The target is a TetR/AcrR family transcriptional regulator from Streptomyces.

Target sequence: MHLIRASLDPAARTARLRTESPVCQVVIRAAEADLAAGGAHNVNMLAAGAGVAAAGLTAWLAQERDVDAAVIIADFEKGAAIQGIPHDPLVQMLKTLLTGPTGMQQTAEFMVRLLHDDEEAFYDLIVDLAHYIATCVGLLAAHGISSRDDTLEALDDMLETFYR

Starting minibinder sequence: MLKVFKSWFSSDAPIVVDMKDVLDYVNNKKISNEEKLKYLEEQLKKVVESDMSYATIFKLYSNLSLEAERLR

In silico complex, binder last:
Amino acid sequence: MHLIRASLDPAARTARLRTESPVCQVVIRAAEADLAAGGAHNVNMLAAGAGVAAAGLTAWLAQERDVDAAVIIADFEKGAAIQGIPHDPLVQMLKTLLTGPTGMQQTAEFMVRLLHDDEEAFYDLIVDLAHYIATCVGLLAAHGISSRDDTLEALDDMLETFYR
Amino acid sequence: MLKVFKSWFSSDAPIVVDMKDVLDYVNNKKISNEEKLKYLEEQLKKVVESDMSYATIFKLYSNLSLEAERLR
């Protein structure tokens, strides 16, 4: 939840992968802890938790709007393209996760490969997931489906179990 | 409906892989990397074939995959 609350900070909404961004500080702290421990457990858990939360919120939005999840993802892609910001790893992850159990295997393999081949892009993916989650939280509120506070409480409850 | 979101995280199914046991096995210096990778592949199969929640399956699968990559 630290990552998600950081993405809702007004400063984070205008910032990208920068050391002063609250979202980037959460990622940097996890990476520093992993360096000290000699692994990648903390950044992997950030990515996995953010990924499942993003996919779950996408599914929730799709259900409430009575559209396929692909429509939600496509609308996000169009908005990102207008801003000139490519989100290919984020979109790939969401589409893959939402295909079901085979998609989970493909997504986990994608994450491991990305972390190995392009560690900076892996950190960018975590940041992009956090901002996508914030967008979903805003959309749930805008559509009258769930208030920001109610959605964050649900995320806290669900992710508490996930990270234990 | 909040039910869709919650269904991703909730299951009555028992946990089929305990990561504490996995980490104890893969950190045992007496076990070869080949044996460790075979063990991890077996655990991956158990997770994929389980009735656990979507979030729990994804969490365990990603942790197991990370451990397997570290051994390669």

All structures and binding effects described here are computed predictions, and none has been measured in an experiment.

## Mutant K59H

K59H, in helix 4 of the binder, is predicted to impair binding relative to the starting design. Lys59 lies against target Met45 and Phe162 and hydrogen-bonds to the backbone of target Phe162 and Arg164. With histidine, no reliable complex emerges, possibly because the shorter side chain cannot reach those backbone groups.

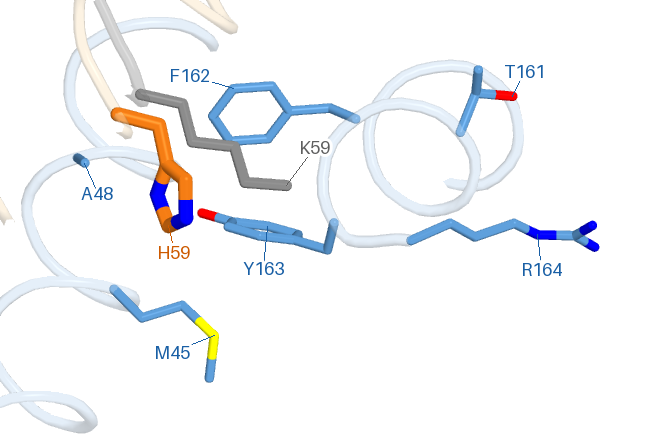
K59H, with the old side chain in gray, the new one in orange and target residues, including Met45, Phe162 and Arg164, in blue. In every panel, a dashed line is a polar contact in that particular model; the discussion ignores those that don't recur across predictions.

## Mutant L66M

The calculation disfavors L66M. Leu66, further along helix 4, rests on target Ala40 and Asn44, whereas the mutant cannot be placed on the target with confidence. Methionine is also hydrophobic, so the difference may lie in leucine's branched shape and lower flexibility.

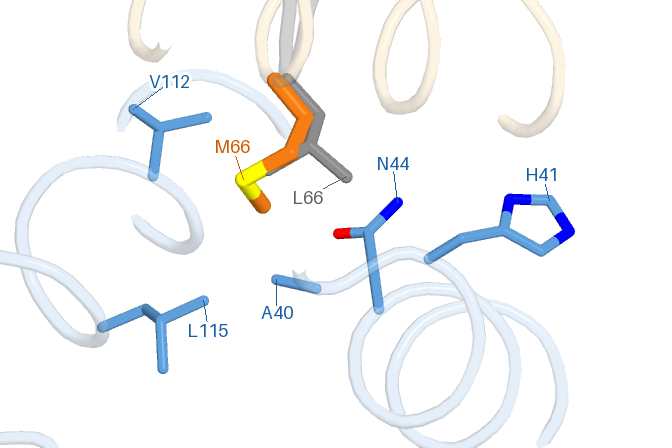
L66M, shown with target Ala40, Asn44 and Val112.

## Mutant A55F

A55F, also in helix 4, is disfavored by the calculation. The methyl group of Ala55 meets the ring of target Phe162. The mutant's binding mode is uncertain, but a plausible reading is that a phenyl ring needs more room than this site offers.

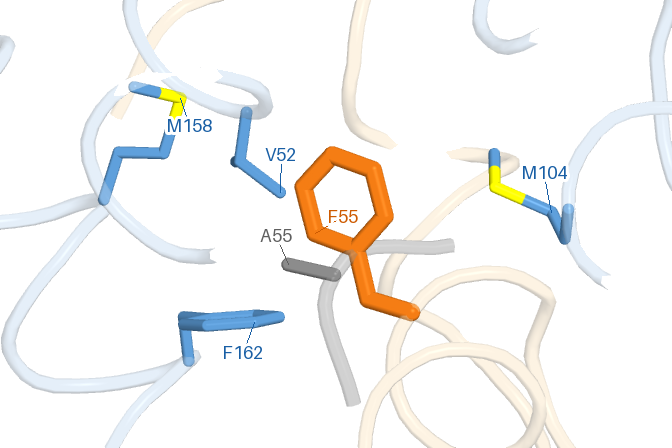
A55F among target Val52, Met104, Met158 and Phe162.

## Mutant L2E

L2E leaves predicted binding about the same. Like leucine, glutamate in this N-terminal loop lies against target Trp60, presumably through its methylene groups. Elsewhere, binder Trp8 gains target Met104, and binder Tyr54 exchanges its packing and hydrogen bond with target Leu97 for contact with Pro101.

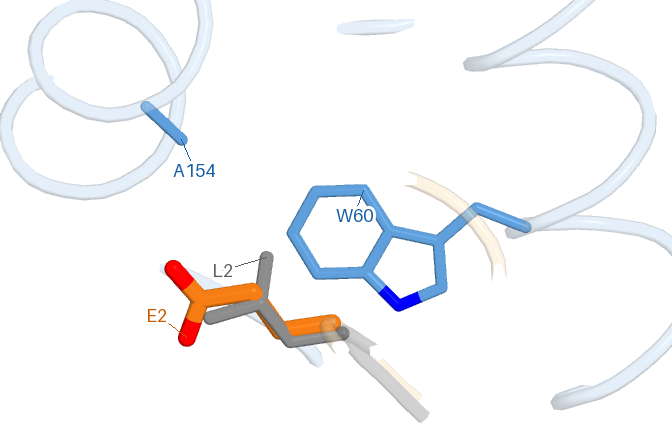
L2E, shown with target Trp60 and Ala154.

## Mutant A55W

Binding is predicted to be impaired by A55W. Where alanine fits against target Phe162, tryptophan yields no dependable model of the complex. That both aromatic replacements fare poorly supports the inference that space at binder position 55 is tight.

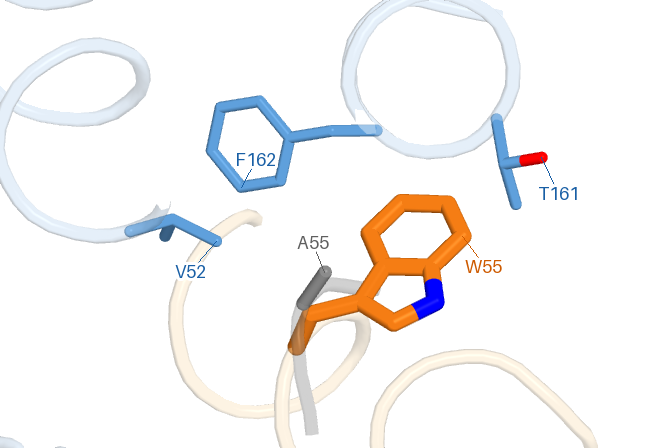
A55W beside target Val52, Thr161 and Phe162.

## Mutant K59F

K59F is disfavored by the calculation, which finds no convincing bound arrangement. Phenylalanine could in principle offer a nonpolar surface to target Met45 and Phe162, as the lysine stem does. Its side chain cannot donate hydrogen bonds to the target backbone at Phe162 and Arg164, however, which may account for the result.

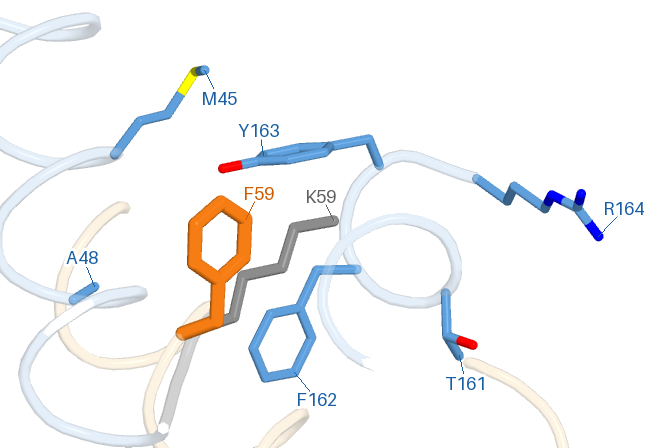
K59F, shown with target Met45, Ala48, Phe162 and Arg164.

## Mutant E69N

The calculation is indifferent to E69N, near the end of helix 4. Asparagine keeps glutamate's contact with target Val112, suggesting that the negative charge contributes little. Small rearrangements of binder Met1 and Val4 around target Gln63 and Glu64 have no evident net effect.

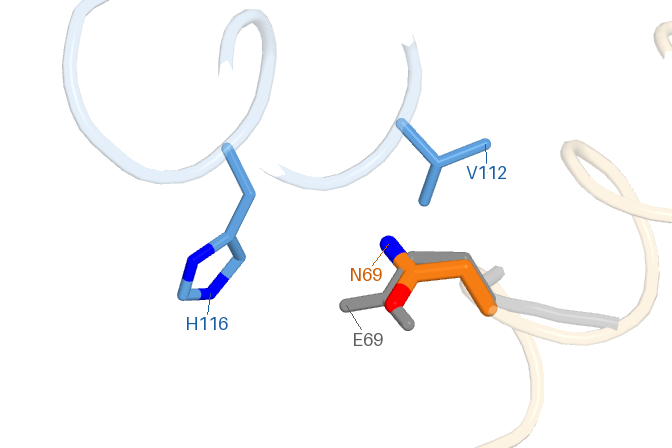
E69N beside target Val112 and His116.

## Mutant A55S

With A55S, predicted binding is essentially unchanged. Serine preserves alanine's contact with target Phe162, while binder Tyr54 shifts from target Leu97 to Pro101 and binder Tyr61 from target Ala108 to Met104. Set beside the aromatic mutants, this suggests that small size matters more than strict hydrophobicity at position 55.

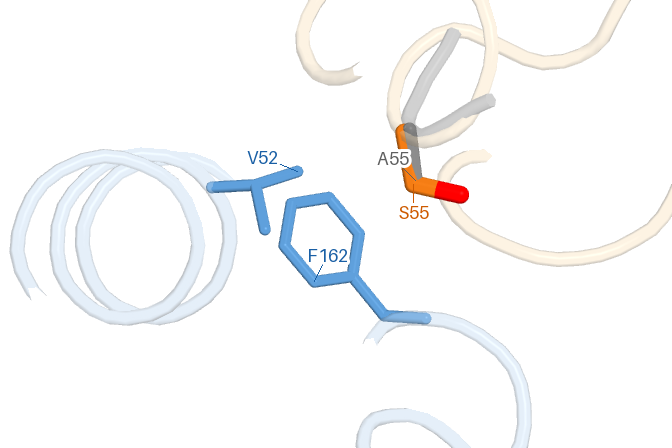
A55S, shown with target Val52 and Phe162.

## Mutant L2W

L2W is neither favored nor disfavored. Leucine touches only target Trp60, whereas tryptophan also reaches Gly56 and Gln63 and forms a backbone hydrogen bond to the latter. Binder Ser62 gains a hydrogen bond to target Asn44 as well. However, binder Met1, Val4 and Phe5 each give up an interaction, so gains and losses may cancel.

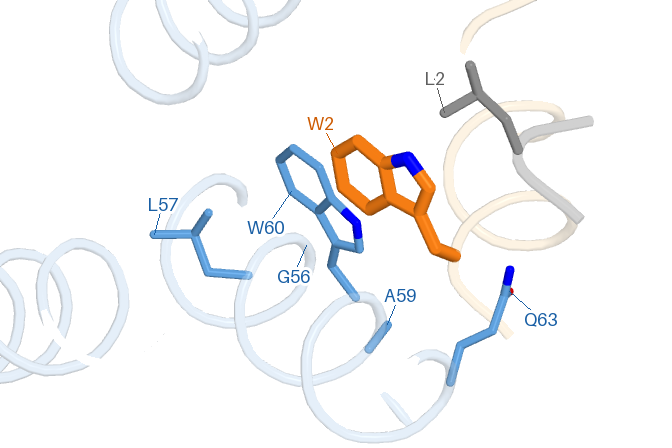
L2W, with the old binder laid onto the new pose, beside target Gly56, Trp60 and Gln63.

## Mutant F5M

F5M, in helix 1, makes little difference to predicted binding. Phe5 occupies a largely nonpolar site formed by target Gly56, Leu57, Trp60, Ala154, Leu155 and Met158. Methionine loses Ala154 and Leu155 but keeps the rest, so a flexible hydrophobic chain appears to fill enough of it.

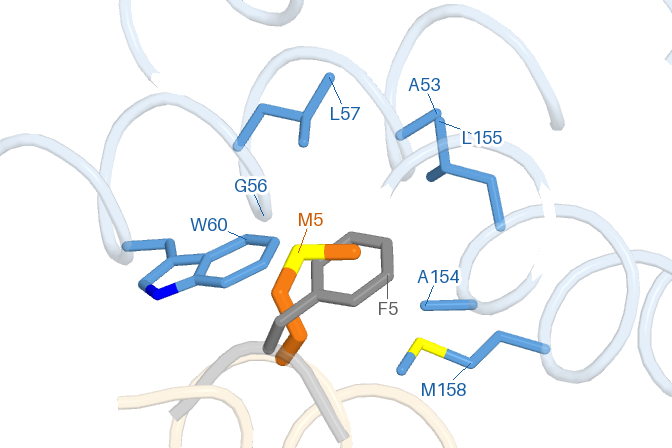
F5M among target Gly56, Leu57, Trp60, Ala154, Leu155 and Met158.

## Mutant Y54T

No appreciable change in binding is predicted for Y54T, in helix 4. Tyr54 contacts target Leu97, Gly100 and Met104 and hydrogen-bonds to the Leu97 backbone, while threonine retains only Met104. The ring and its hydrogen bond seem dispensable, although new contacts from binder Trp8 and Tyr61 may compensate.

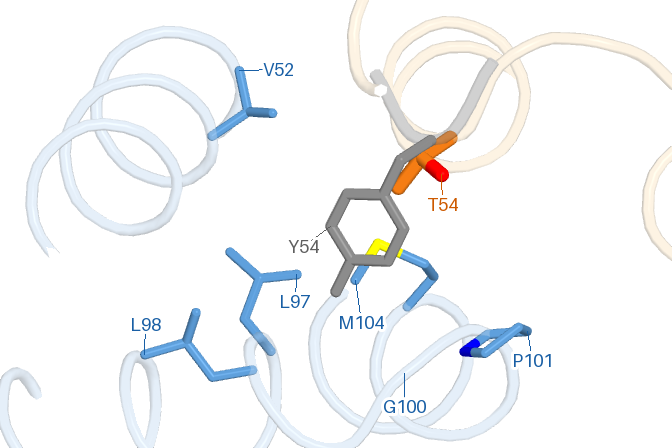
Y54T, shown with target Leu97, Gly100 and Met104.

## Mutant K59S

K59S is predicted to impair binding, and the starting design remains the running best. The mutant has no trustworthy placement. Serine can donate a hydrogen bond but is probably too short to span target Met45 and the backbone of Phe162 and Arg164. Histidine, phenylalanine and serine all lack lysine's combination of reach and a firmly positive tip.

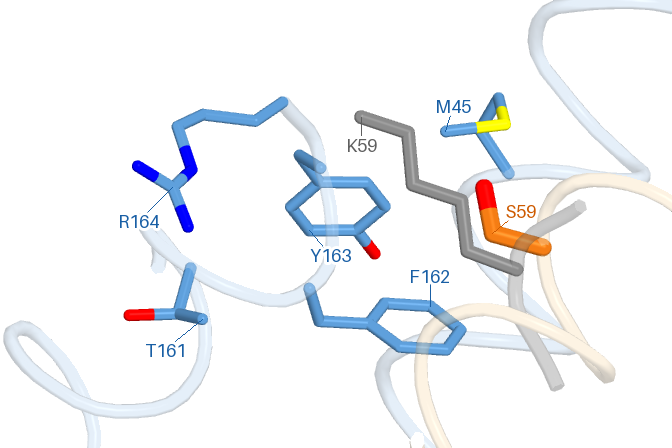
K59S beside target Met45, Phe162 and Arg164.

## Mutant L44I

L44I, in helix 3, is favored by the calculation and becomes the running best. Leu44 has no persistent contact with the target, and isoleucine only grazes target Gln105. Elsewhere, binder Trp8 and Tyr61 gain target Met104 as binder Ile57 loses it, and binder Tyr54 moves from target Leu97 to Pro101. Similar shifts occur in neutral mutants, so the contacts do not explain the gain.

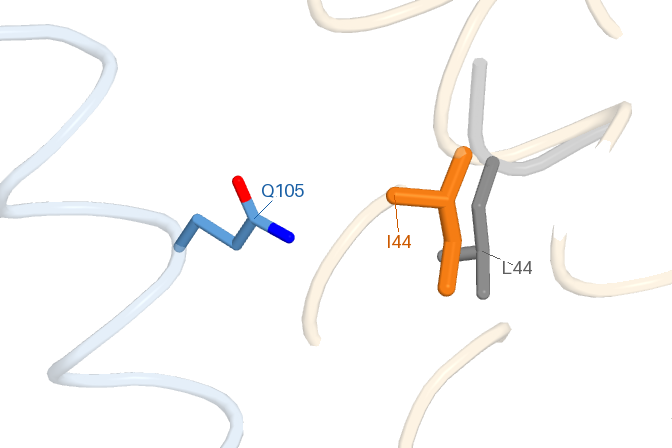
L44I, shown with target Gln105.

## Mutant E69W

Added to L44I, E69W has no clear effect on predicted binding. In this background Glu69 touches target Val112 and His116, and tryptophan does the same, while binder Ser65 shifts from target Val112 to Ala108. The position appears tolerant of both size and charge.

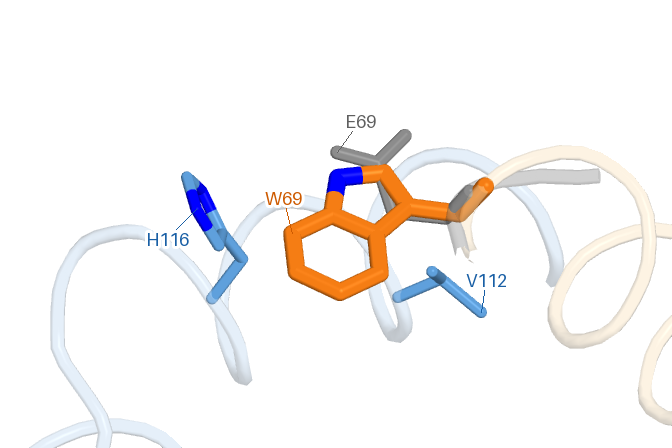
E69W beside target Val112 and His116.

## Mutant L2S

L2S is predicted to improve binding and is carried forward with L44I. Serine keeps leucine's contact with target Trp60. Binder Met1 loses its backbone hydrogen bonds to target Trp60 and Glu64 and settles against Ala154, while binder Ile57 regains target Met104. Since glutamate and tryptophan are neutral here, albeit without L44I, a small residue may let the terminus seat more comfortably.

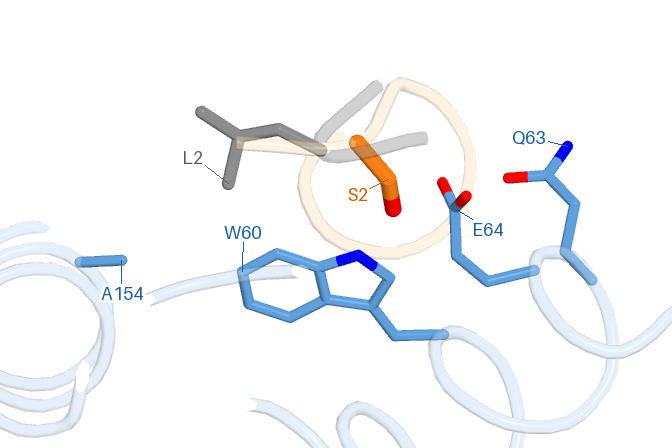
L2S among target Trp60, Gln63, Glu64 and Ala154.

## Mutant W8V

The calculation places W8V, in helix 1, level with the running best. Trp8 covers target Val52, Ala55, Gly56, Leu98 and Met104, of which valine reaches only Gly56. Binder Tyr54 may offset this loss, as it leaves target Pro101 for target Ala55 and Leu97 and restores its hydrogen bond to the latter's backbone. Trp8 is retained.

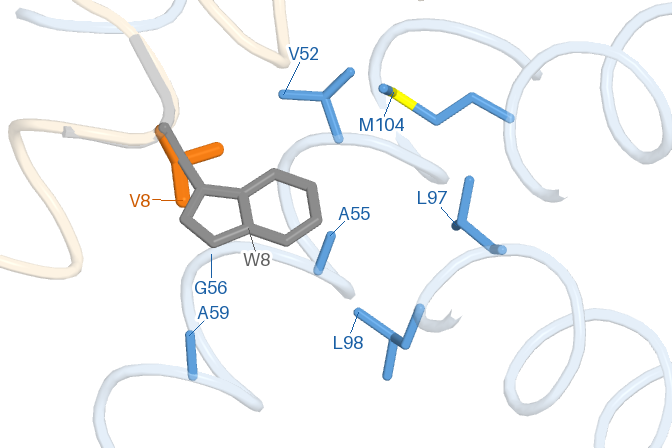
W8V, shown with target Val52, Ala55, Gly56, Leu98 and Met104.

## Mutant Y61L

Y61L, in helix 4, is predicted to improve binding by a large margin and joins L2S/L44I in the running best. Leucine touches the same target residues as tyrosine, Met104 and Gln105. The new contacts arise nearby, where binder Val48 reaches target Pro101 and Gln105 and binder Ile57 also meets Pro101. A likely interpretation is that the smaller aliphatic side chain lets helices 3 and 4 close more snugly on this target helix.

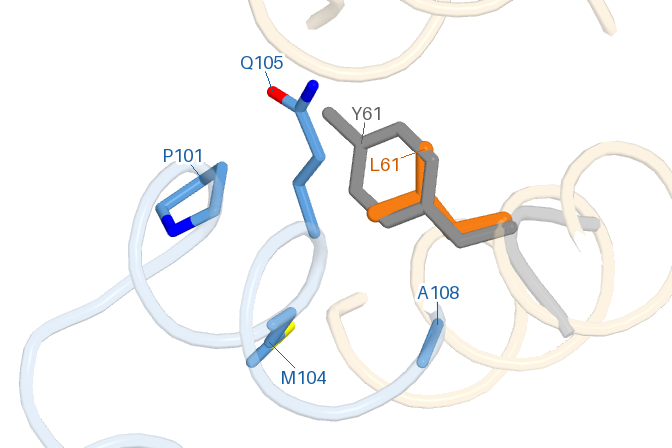
Y61L among target Pro101, Met104, Gln105 and Ala108.

## Mutant R72Q

Predicted binding holds steady with R72Q, which is not carried forward. The binder's C-terminal Arg72 makes no lasting contact with the target, and glutamine merely brushes target Arg113. The position is probably too peripheral for its charge to matter.

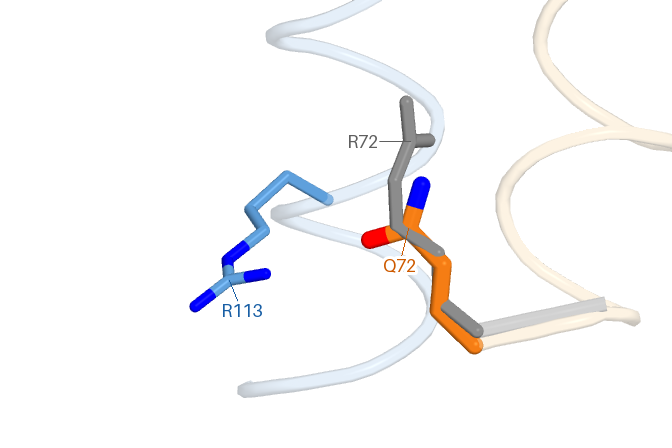
R72Q, shown with target Arg113.

## Mutant Y54P

Y54P is computed to bind about as well as the running best, so tyrosine stays. Tyr54 now rests on target Pro101 and Met104, and proline keeps only Met104, as threonine does. Proline often disrupts helices but may be tolerated here because the position lies near the start of helix 4.

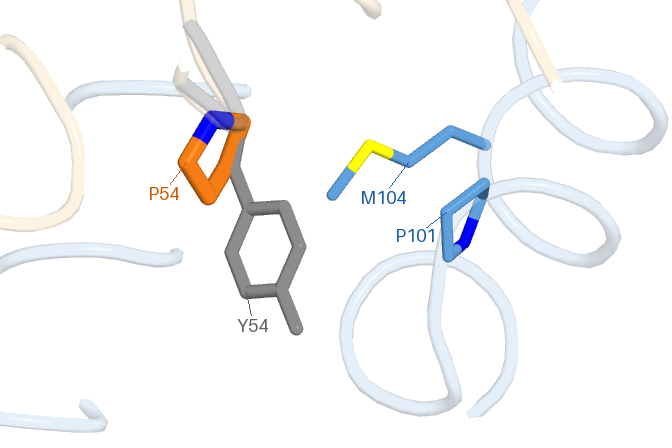
Y54P beside target Pro101 and Met104.

## The final design and the target's preferences

The best design overall is L2S/L44I/Y61L. The calculation favors it strongly over the starting design and models its interface with confidence.

Final sequence: MSKVFKSWFSSDAPIVVDMKDVLDYVNNKKISNEEKLKYLEEQIKKVVESDMSYATIFKLLSNLSLEAERLR

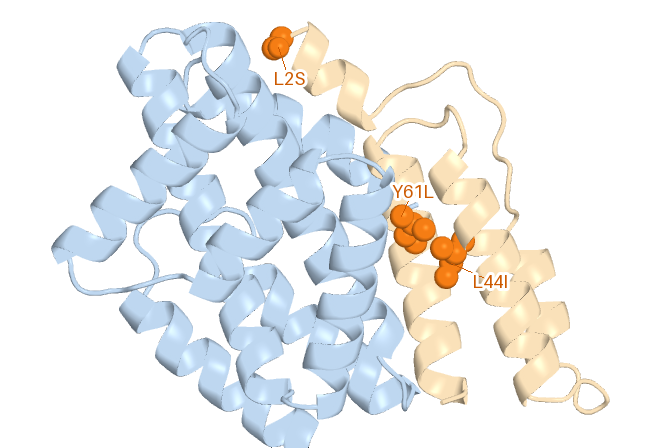
The final complex, with the target in pale blue, the binder in pale orange and the L2S/L44I/Y61L side chains as orange spheres.

The predictions favor a largely hydrophobic interface built on binder helices 1 and 4. Binder Phe5, Trp8 and Phe9 cover the surface around target Val52, Trp60 and Met158, and binder Phe58 sits among target Ala48, Leu97, Met104 and Met111. Phe9 and Phe58 are untested, so their importance rests on contacts alone. Smaller hydrophobic residues are tolerated singly at binder positions 5 and 8, and positions 54, 69 and 72 accept every replacement tried.

For better predicted binding, the binder should carry leucine rather than tyrosine at 61, with its Val48 and Ile57 against target Pro101, together with isoleucine at 44 and a small serine at 2. The calculation also favors keeping a small residue at 55 opposite target Phe162, a long, charged lysine at 59 to reach the target's C-terminal backbone, and a branched leucine at 66. On the same predictions, the changes to avoid are aromatic bulk at 55, loss of lysine at 59 and methionine at 66.